The target is a DUF4240 domain-containing protein, a family whose name simply marks a domain of unknown function. The site considered here mixes greasy and charged surface. The target's W4, Y72, M74, Y103, M104, Y114 and F115 offer aromatic rings and methionines, while D49, D75, E82, D108 and D113 supply negative charge and R124 a positive one. A target strand through A90, W91 and T92 exposes backbone that a binder can pair with.

The target's sequence: MGYWGYFVVARSERPLAELTALQGVRDQLTLHEQRAGGWQVWECPGGGDATQDVGSMNALALETGAPALFGYVMDSDCVVVEAAGPESGAWTTCLARGAMAAYMGGDDLTLEDYFLEPRDAAERAVAWAAEAGRDVPDEPLIEVLTADPDPFAEALFFRLLDGLGVEQPPQ

The binder is an 83-residue minibinder. In the starting model its first three residues ran along the target's A90 and T92, its strands 4 and 5 reached M104 and G105, and its long helix 1 lay across W4, Y72 and Y114.

The starting binder's sequence: REKREGQSSELEEFESEKSILYEVRVYLNGKLEKTIYLNIDKETEELEQKIYDKNGNLVFEKTTKASKQRAKHLAKTIYRIYR

Structure prediction before any mutation:
């Protein structure tokens, strides 16, 4: 049995669990990691109570004034990604697309009804990073967006953060 | 997928003795745009997905094998994609 759960990523001087946009899930969130530049990664192992909703990344981005990112990990096999920038708006994509296709019961064409394809997602990711003040190349982003898990899909989510310029803390 | 202005969604769950049905209704500017059904048989673990357009036409249908946990998380994912 792999990991089921989600991560919320945003830039804020306040703990994300204290923000209005995340109030509905405040008690379900645990700080997972602080990254450079005021970035925080919060985790909800198991994905939380089915009756509670993490809310939109668009609302979180508007409240913080910086881009926001959400990753929902399904059995360590794949990740649903929801992202938003205050100016560029919201979009969805996925990581580990082969495994995601198996979950959706279709081929890659079915995925395009739900998720931006890797090149389109990378273009939106570059814009996302630019709103955070980072000029990032698209090639590493396309690589992550097309990669298989190695060995777990949640690792791809953190590689995506690296590619977005959401840097790990020093050392 | 790009998030669209005026788009919203609703998720409902209907549980019976043998199955769980998830219904995701997608709206654009308050009008129904599509309906997505996920029905998971608890004993056989057969997951039936059906998608109907705004006119009620069936435009997608597939049956796969899935656990109750996977079916639930898939329904929640579709809901989030369209909300």
């Amino acid at each position: 049995m792999g990991y089921w759960g989600y991560f919320v990523v945003a830039r804020s001087e306040r703990p994300l669990a204290e923000l209005t946009a995340l109030q509905g899930v405040r008690d379900q969130l645990t700080l997972h990691e602080q990254r450079a530049g005021g970035w925080q990664v919060w985790e909800c192992p198991g994905g939380g109570d089915a009756t509670q909703d993490v809310g939109s990344m668009n609302a979180l981005a508007l409240e913080t004034g910086a881009p926001a990112l959400f990753g929902y990990v399904m059995d360590s096999d794949c990740v649903v990604v929801e992202a938003a920038g205050p100016e560029s708006g919201a979009w969805t994509t996925c990581l580990a697309r082969g495994a995601m296709a198996a979950y959706m019961g279709g081929d890659d064409l079915t995925l395009e009804d739900y998720f931006l394809e890797p090149r389109d997602a990378a273009e939106r990711a570059v814009a996302w990073a630019a709103e955070a003040g980072r000029d990032v190349p698209d090639e590493p982003l396309i690589e992550v967006l097309t990669a298989d898990p190695d060995p777990f899909a949640e690792a791809l989510f953190f590689r995506l953060l690296d590619g977005l310029g959401v840097e790990q803390p020093p050392q | 997928r790009e998030k669209r202005e005026g788009q919203s969604s609703e998720l409902e769950e209907f549980e019976s003795e043998k199955s769980i049905l998830y219904e995701v209704r997608v709206y654009l500017n308050g009008k129904l745009e599509k309906t997505i059904y996920l029905n998971i048989d608890k004993e056989t673990e057969e997951l039936e997905q059906k998608i109907y357009d705004k006119n009620g036409n069936l435009v997608f249908e597939k049956t796969t094998k899935a656990s109750k946990q996977r079916a639930k998380h898939l329904a929640k994912t579709i809901y989030r994609i369209y909300r």

Nothing here was measured: the structures are models, and each edit's effect on binding was judged in silico from how well a model rated the interface. Each step was made on the best design so far and compared with it.

### Step 1: L74I and I78Y

Both edits sat on the binder's helix 1. Predicted binding was essentially unchanged, so neither was kept. L74 had touched the target's M104; I74 leaned on M74 and Y103 instead. I78 had rested against Y114, and Y78 covered both M104 and Y114. Probably one set of nonpolar contacts simply replaced another of similar worth.

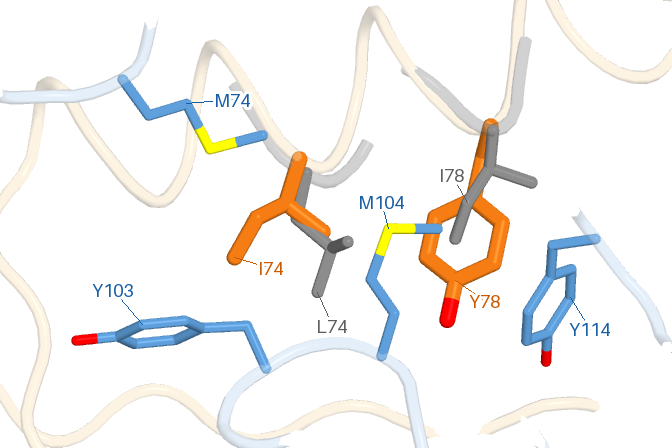
Close-up of L74I and I78Y near the target's M74, Y103, M104 and Y114, with the old side chains in gray, the new ones in orange and the target's residues in blue. These views use one predicted model apiece and draw its polar contacts as dashes; the discussion ignores those that don't recur across predictions.

### Step 2: E2R and Y82W

E2R changed the binder's N-terminal loop and Y82W the end of helix 1. Together they were predicted to weaken binding greatly, and the best design so far stayed as it was. E2 had formed a salt bridge with the target's R124, and Y82 had sat against Y114. With both edits in place, the model no longer placed either residue reliably. R2 would bring a positive charge towards the positive R124, a likely part of the problem, but the two edits can't be separated here.

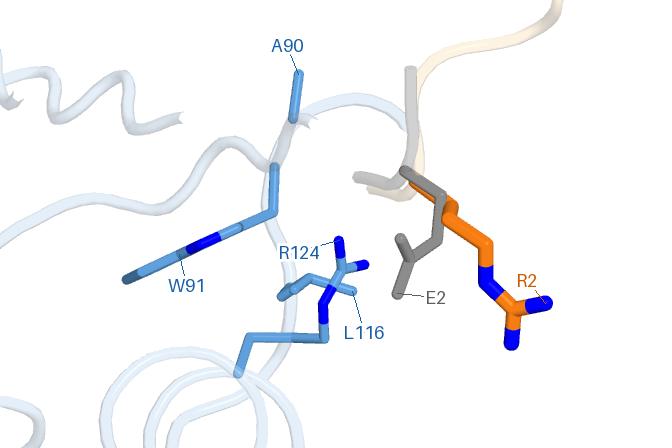
Close-up of E2R near the target's A90, W91, L116 and R124.

### Step 3: Y79F and R83D

These edits fell on helix 1 and on the binder's last residue. The modelled interaction got weaker, and both were dropped. Y79 had touched the target's D53; F79 had no lasting contact. R83 had made a salt bridge with D53 and hydrogen-bonded through its side chain to the backbone of G55, and D83 kept neither. Putting an acid near the acidic D53 is a plausible reason for the loss. Contacts from the binder's Q69, H73 and R80 also disappeared, although K3 gained a salt bridge with the target's E82.

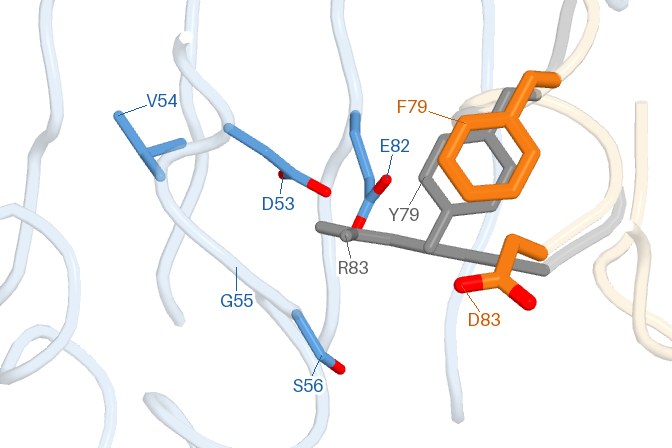
Close-up of R83D and Y79F near the target's D53, V54, G55, S56 and E82.

### Step 4: H73Q and Y82W

Both edits were on helix 1. The pair was computed to be unfavorable, so the best design so far was unchanged. The contacts give little clue why. Q73 still touched the target's W4 and Y72 and kept the hydrogen bond to Y72, just as H73 had, and W82 still sat against Y114, as Y82 had. There were even new contacts elsewhere, from R1 to F115 and from K3 to E82.

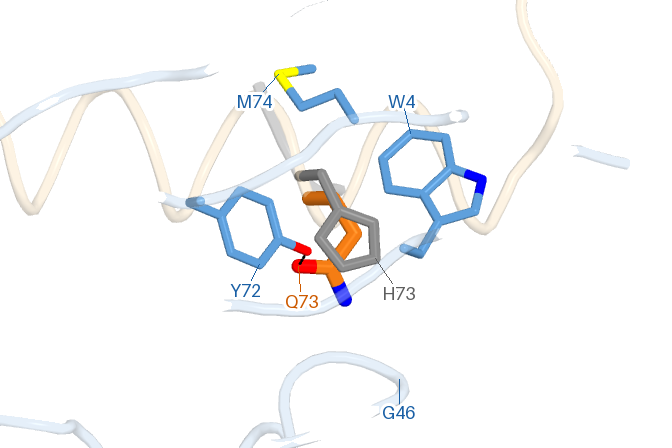
Close-up of H73Q near the target's W4, G46, Y72 and M74.

### Step 5: E2V and I36V

E2V returned to the N-terminal loop, while I36V trimmed a side chain on strand 3. Predicted binding was stronger, and both edits were carried forward. E2 had held the target's R124 through a salt bridge; V2 kept only nonpolar contact with it. I36 had grazed Y114, and V36 lost even that. So the salt bridge does not appear to have been essential, perhaps because an uncharged side chain costs less to bury. With two edits made at once, though, E2V can't be given the gain outright.

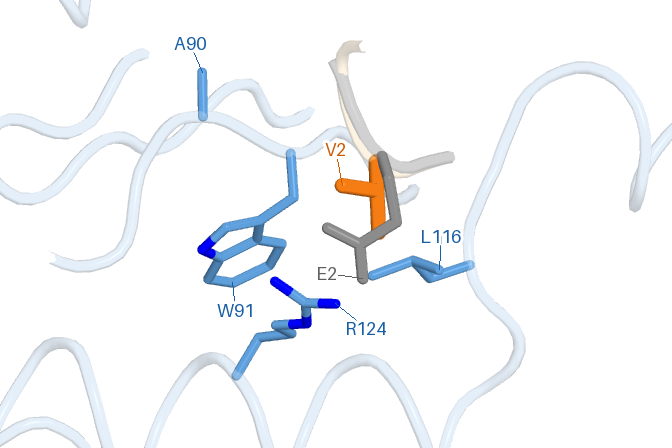
Close-up of E2V near the target's A90, W91, L116 and R124.

### Step 6: K3H and K62R

K3H lay in the N-terminal loop and K62R on strand 5. Together they were expected to reduce affinity by a large margin, and neither was kept. K3 had a salt bridge with the target's E82, contact with A90 and backbone pairing to A90. H3 kept the last two but lost E82. R62 preserved what K62 had done: a side-chain hydrogen bond to the backbone of G105, and contact with that glycine. Suspicion therefore falls on K3H, since histidine is shorter than lysine and often uncharged, but the step doesn't prove it.

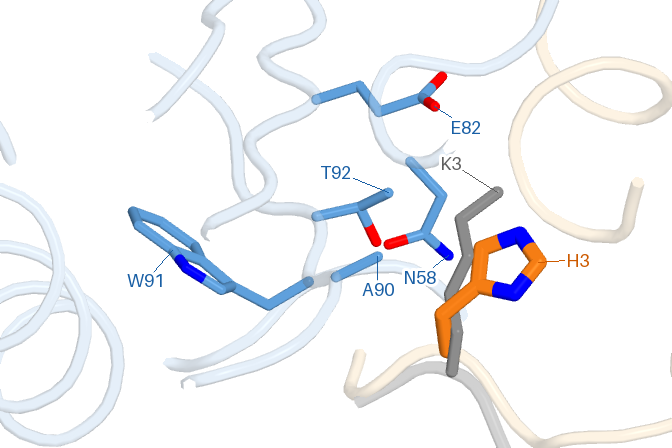
Close-up of K3H near the target's N58, E82, A90, W91 and T92.

### Step 7: R70M

This single edit was on helix 1. It was predicted to strengthen binding, and M70 joined the best design so far. R70 had made salt bridges with the target's D75 and D77 while lying against W4 and Y103. M70 gave up both salt bridges, kept W4 and Y103, and added M74. The likely reason is that a long, nonpolar side chain suits this greasy patch better than a charged one. As the only edit, R70M can take the credit for the gain.

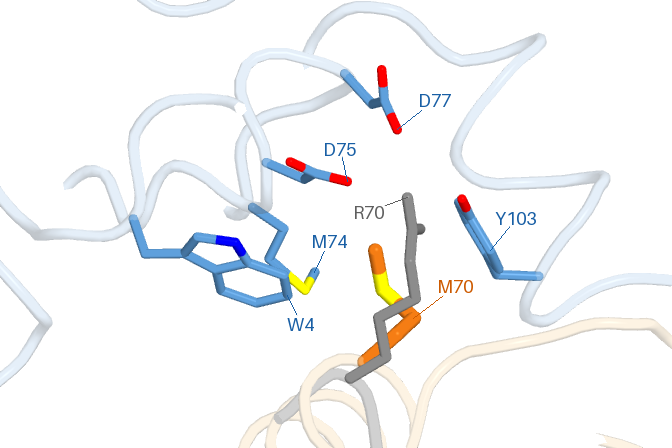
Close-up of R70M near the target's W4, M74, D75, D77 and Y103.

### Step 8: R1H and F60K

R1H changed the binder's first residue and F60K a residue on strand 5. The pair was computed to be favorable, and both edits were carried forward. R1 had worked largely through its backbone, pairing with the target's T92. H1 kept that and added backbone pairing with Y114. F60 had touched G105 and T110, whereas K60 formed a salt bridge with D113. A positive charge facing an acid is a sensible match, though the gain belongs to the pair. V2 also reached L116, and K3 regained its salt bridge with E82.

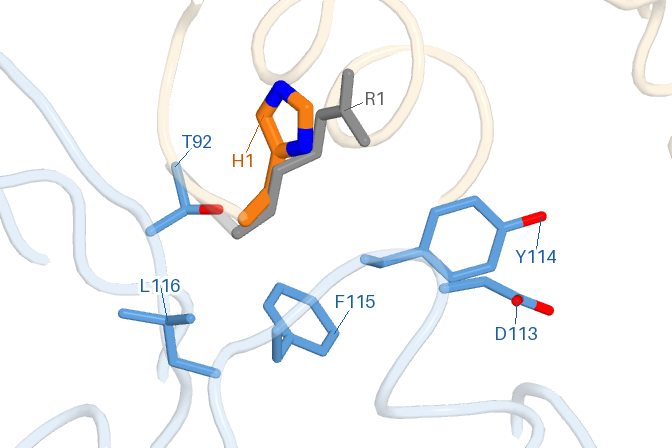
Close-up of R1H near the target's T92, D113, Y114, F115 and L116.

### Step 9: K62L and K76V

These edits were on strand 5 and helix 1. Predicted affinity hardly moved, and the best design so far stood. K62 had a salt bridge with the target's D107 and contact with G105; L62 kept only the glycine. K76 had a salt bridge with D49, and V76 touched T51 and Q52 instead. Two lost charge pairs were thus roughly offset, perhaps by the new contacts there and around the binder's Y79 and R80.

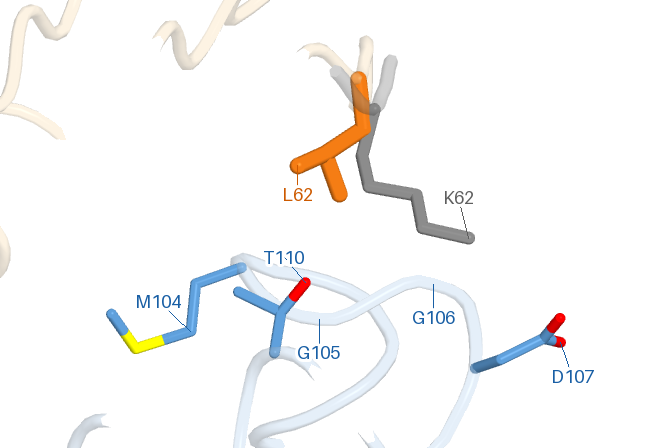
Close-up of K62L near the target's M104, G105, G106, D107 and T110.

### Step 10: H1N and Q69R

H1N was at the N-terminus and Q69R on helix 1. The model saw no real difference in binding, so neither edit was adopted. N1 reproduced every contact of H1: backbone pairing with the target's T92 and Y114, a further backbone hydrogen bond to T92, and contact with Y114. R69 touched W4 just as Q69 had. Since the backbone does much of the work at position 1, a change of side chain there may matter little.

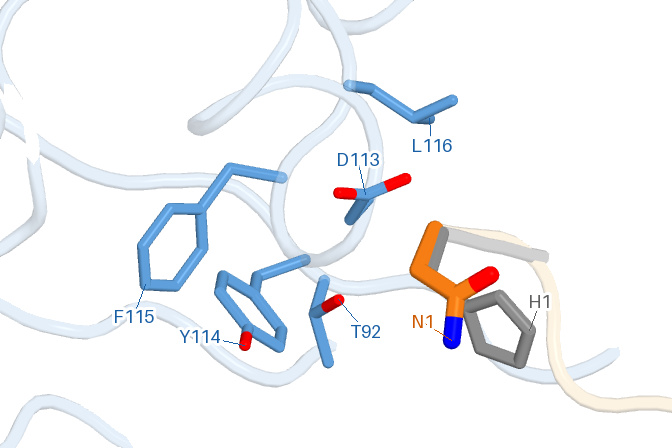
Close-up of H1N near the target's T92, D113, Y114, F115 and L116.

### Step 11: I51Y and K76Y

I51Y was on strand 4 and K76Y on helix 1. The pair was predicted to be neutral and was not kept. I51 had only brushed the target's D113 and Y114, and Y51 made similarly faint contact with M104, T110 and Y114. K76 lost its salt bridge with D49, while Y76 lay against A50 and T51. New contact with the target may have paid for the lost charge pair.

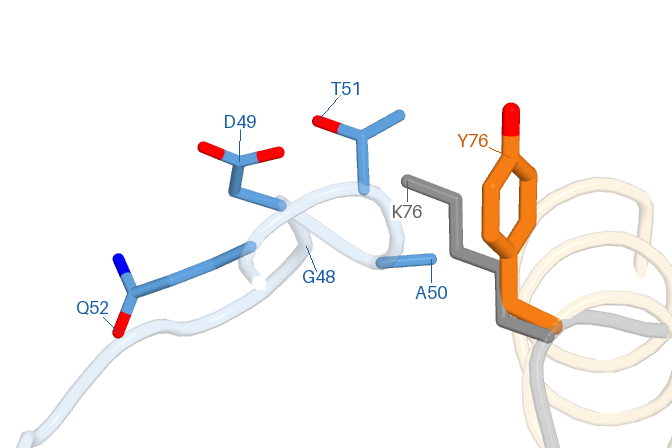
Close-up of K76Y near the target's G48, D49, A50, T51 and Q52.

### Step 12: I51T and K62N

Both edits were on the binder's strands, I51T on strand 4 and K62N on strand 5. Modelled binding stayed level, leaving the best design so far in place. T51 retained a slight contact with the target's Y114. N62 still touched G105 but gave up the salt bridge that K62 had made with D107. That charge pair may therefore contribute little.

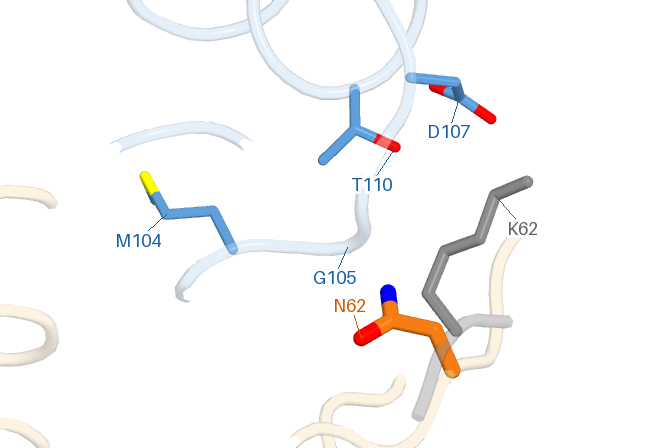
Close-up of K62N near the target's M104, G105, D107 and T110.

### Step 13: H1V and I81D

H1V was at the N-terminus and I81D on helix 1. Predicted binding was far weaker, and both edits were rejected. I81 had nestled among the target's T92, Y114 and F115; D81 kept only a hydrogen bond to T92. V1 lost the backbone pairing that H1 had made, and the whole binder shifted in the model. A charged acid is a poor fit beside the aromatic Y114 and F115, which may explain much of the damage, but H1V was changed at the same time.

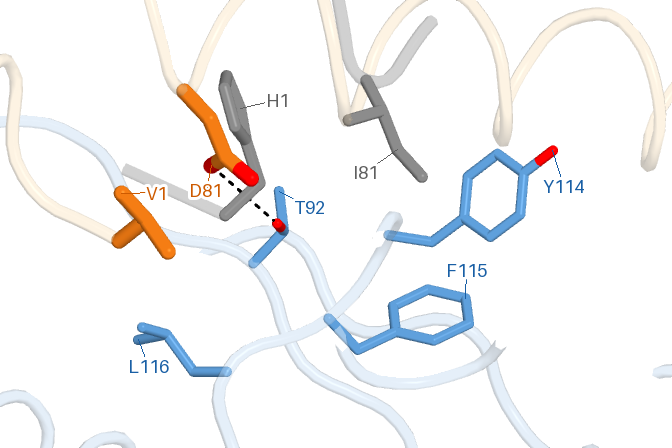
Close-up of H1V and I81D near the target's T92, Y114, F115 and L116.

### Step 14: Y82F

This lone edit removed a hydroxyl near the end of helix 1. It left predicted binding about level and was not carried forward. Y82 had hydrogen-bonded to the backbone of the target's D113 and rested against Y114. F82 lost the hydrogen bond and kept Y114. The aromatic contact is probably the more important part of this residue's role.

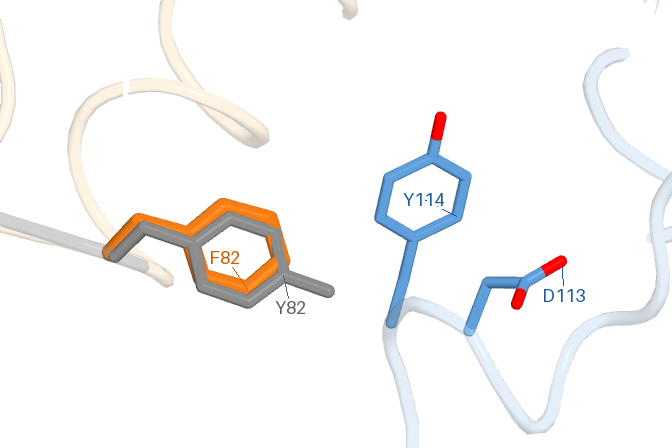
Close-up of Y82F near the target's D113 and Y114.

### Step 15: K62N and Y82F

This step joined an edit on strand 5 to one on helix 1. The combination was expected to enhance affinity, and both edits entered the best design so far. K62 had contacted the target's G105 and paired with D107; N62 instead hydrogen-bonded through its side chain to the backbone of G105. F82 again kept Y114 without the hydrogen bond to D113. Nearby, the binder's Q49 and I51 gained contact with L109. Y82F alone had made no clear difference, nor had K62N alongside I51T, so the benefit is best assigned to the pair.

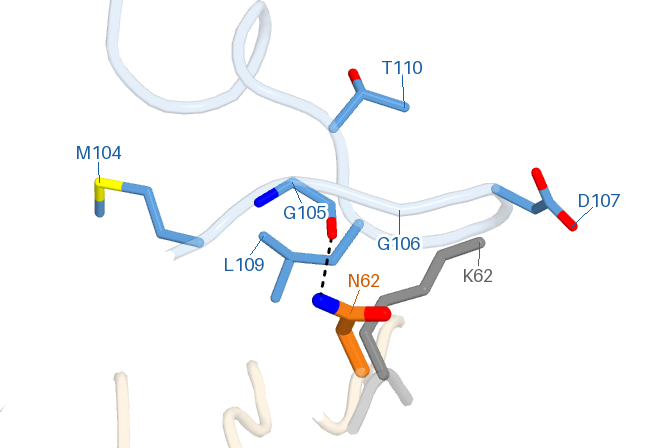
Close-up of K62N near the target's M104, G105, G106, D107, L109 and T110.

### Step 16: R80Q

This edit was on helix 1. Predicted binding was much the same, and R80 was retained. R80 had hydrogen-bonded to the backbone of the target's T51, V54 and G55, touched V54 and F70, and formed a salt bridge with E82. Q80 replaced all this with hydrogen bonds to Y6 and D53. It is surprising that so many lost contacts cost so little, and the contacts alone don't settle why.

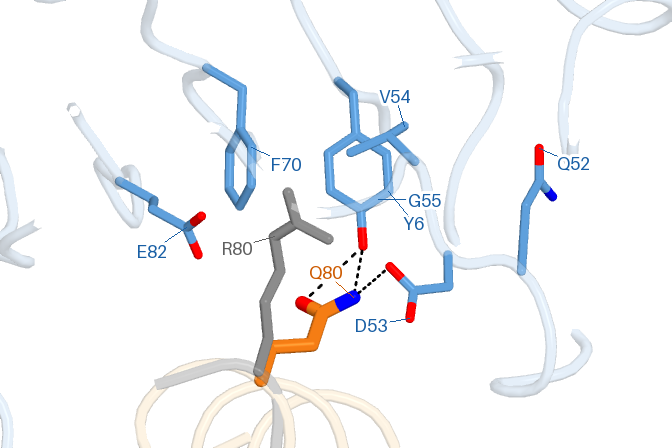
Close-up of R80Q near the target's Y6, Q52, D53, V54, G55, F70 and E82.

### The overall best design

The best design overall was the one from step 15. It carries R1H, E2V, I36V, F60K, K62N, R70M and Y82F, and its predicted binding is far stronger than the starting binder's.

The final binder's sequence: HVKREGQSSELEEFESEKSILYEVRVYLNGKLEKTVYLNIDKETEELEQKIYDKNGNLVKENTTKASKQMAKHLAKTIYRIFR

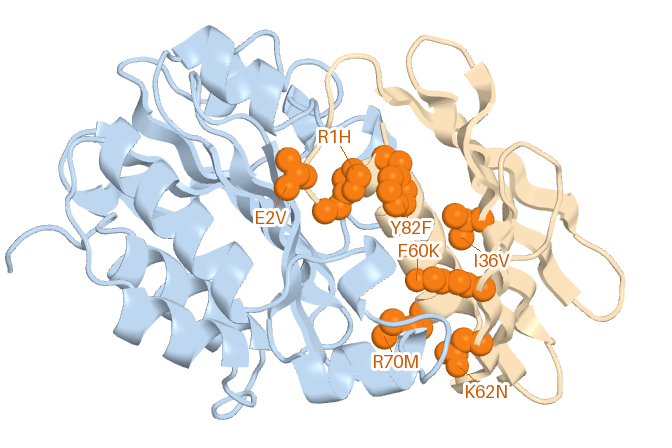
The whole final complex, with the target in pale blue, the binder in pale orange and the side chains that differ from the start shown as orange spheres.

### What this target wants from a binder

The predictions favor a nonpolar helix face against the target's aromatic and methionine patch. Position 70 gives the clearest lesson: methionine beat arginine there as a single edit, beside W4, M74 and Y103. Position 81 appears to want a nonpolar residue such as isoleucine against Y114 and F115; aspartate there is best avoided, though it was tried only with H1V. Position 82 suits phenylalanine or tyrosine against Y114, while tryptophan appeared in two losing pairs.

At the N-terminus, the favored pattern is backbone pairing with T92 and A90, a small nonpolar residue at position 2, and lysine at position 3 facing E82. Arginine at position 2, near R124, and histidine at position 3 both look risky, but each was tested with a second edit.

Positive charge seems useful where it meets an acid, as with K60 and D113, or R83 near D53, where aspartate belonged to a losing pair. Yet not every charge pair counts. Those of K62 and K76 were lost without clear harm in paired edits, and R80Q was neutral by itself. Asparagine at position 62 looked best alongside F82. Overall, the predictions favor nonpolar contact with the greasy patch first, and then a few well-placed charges around it.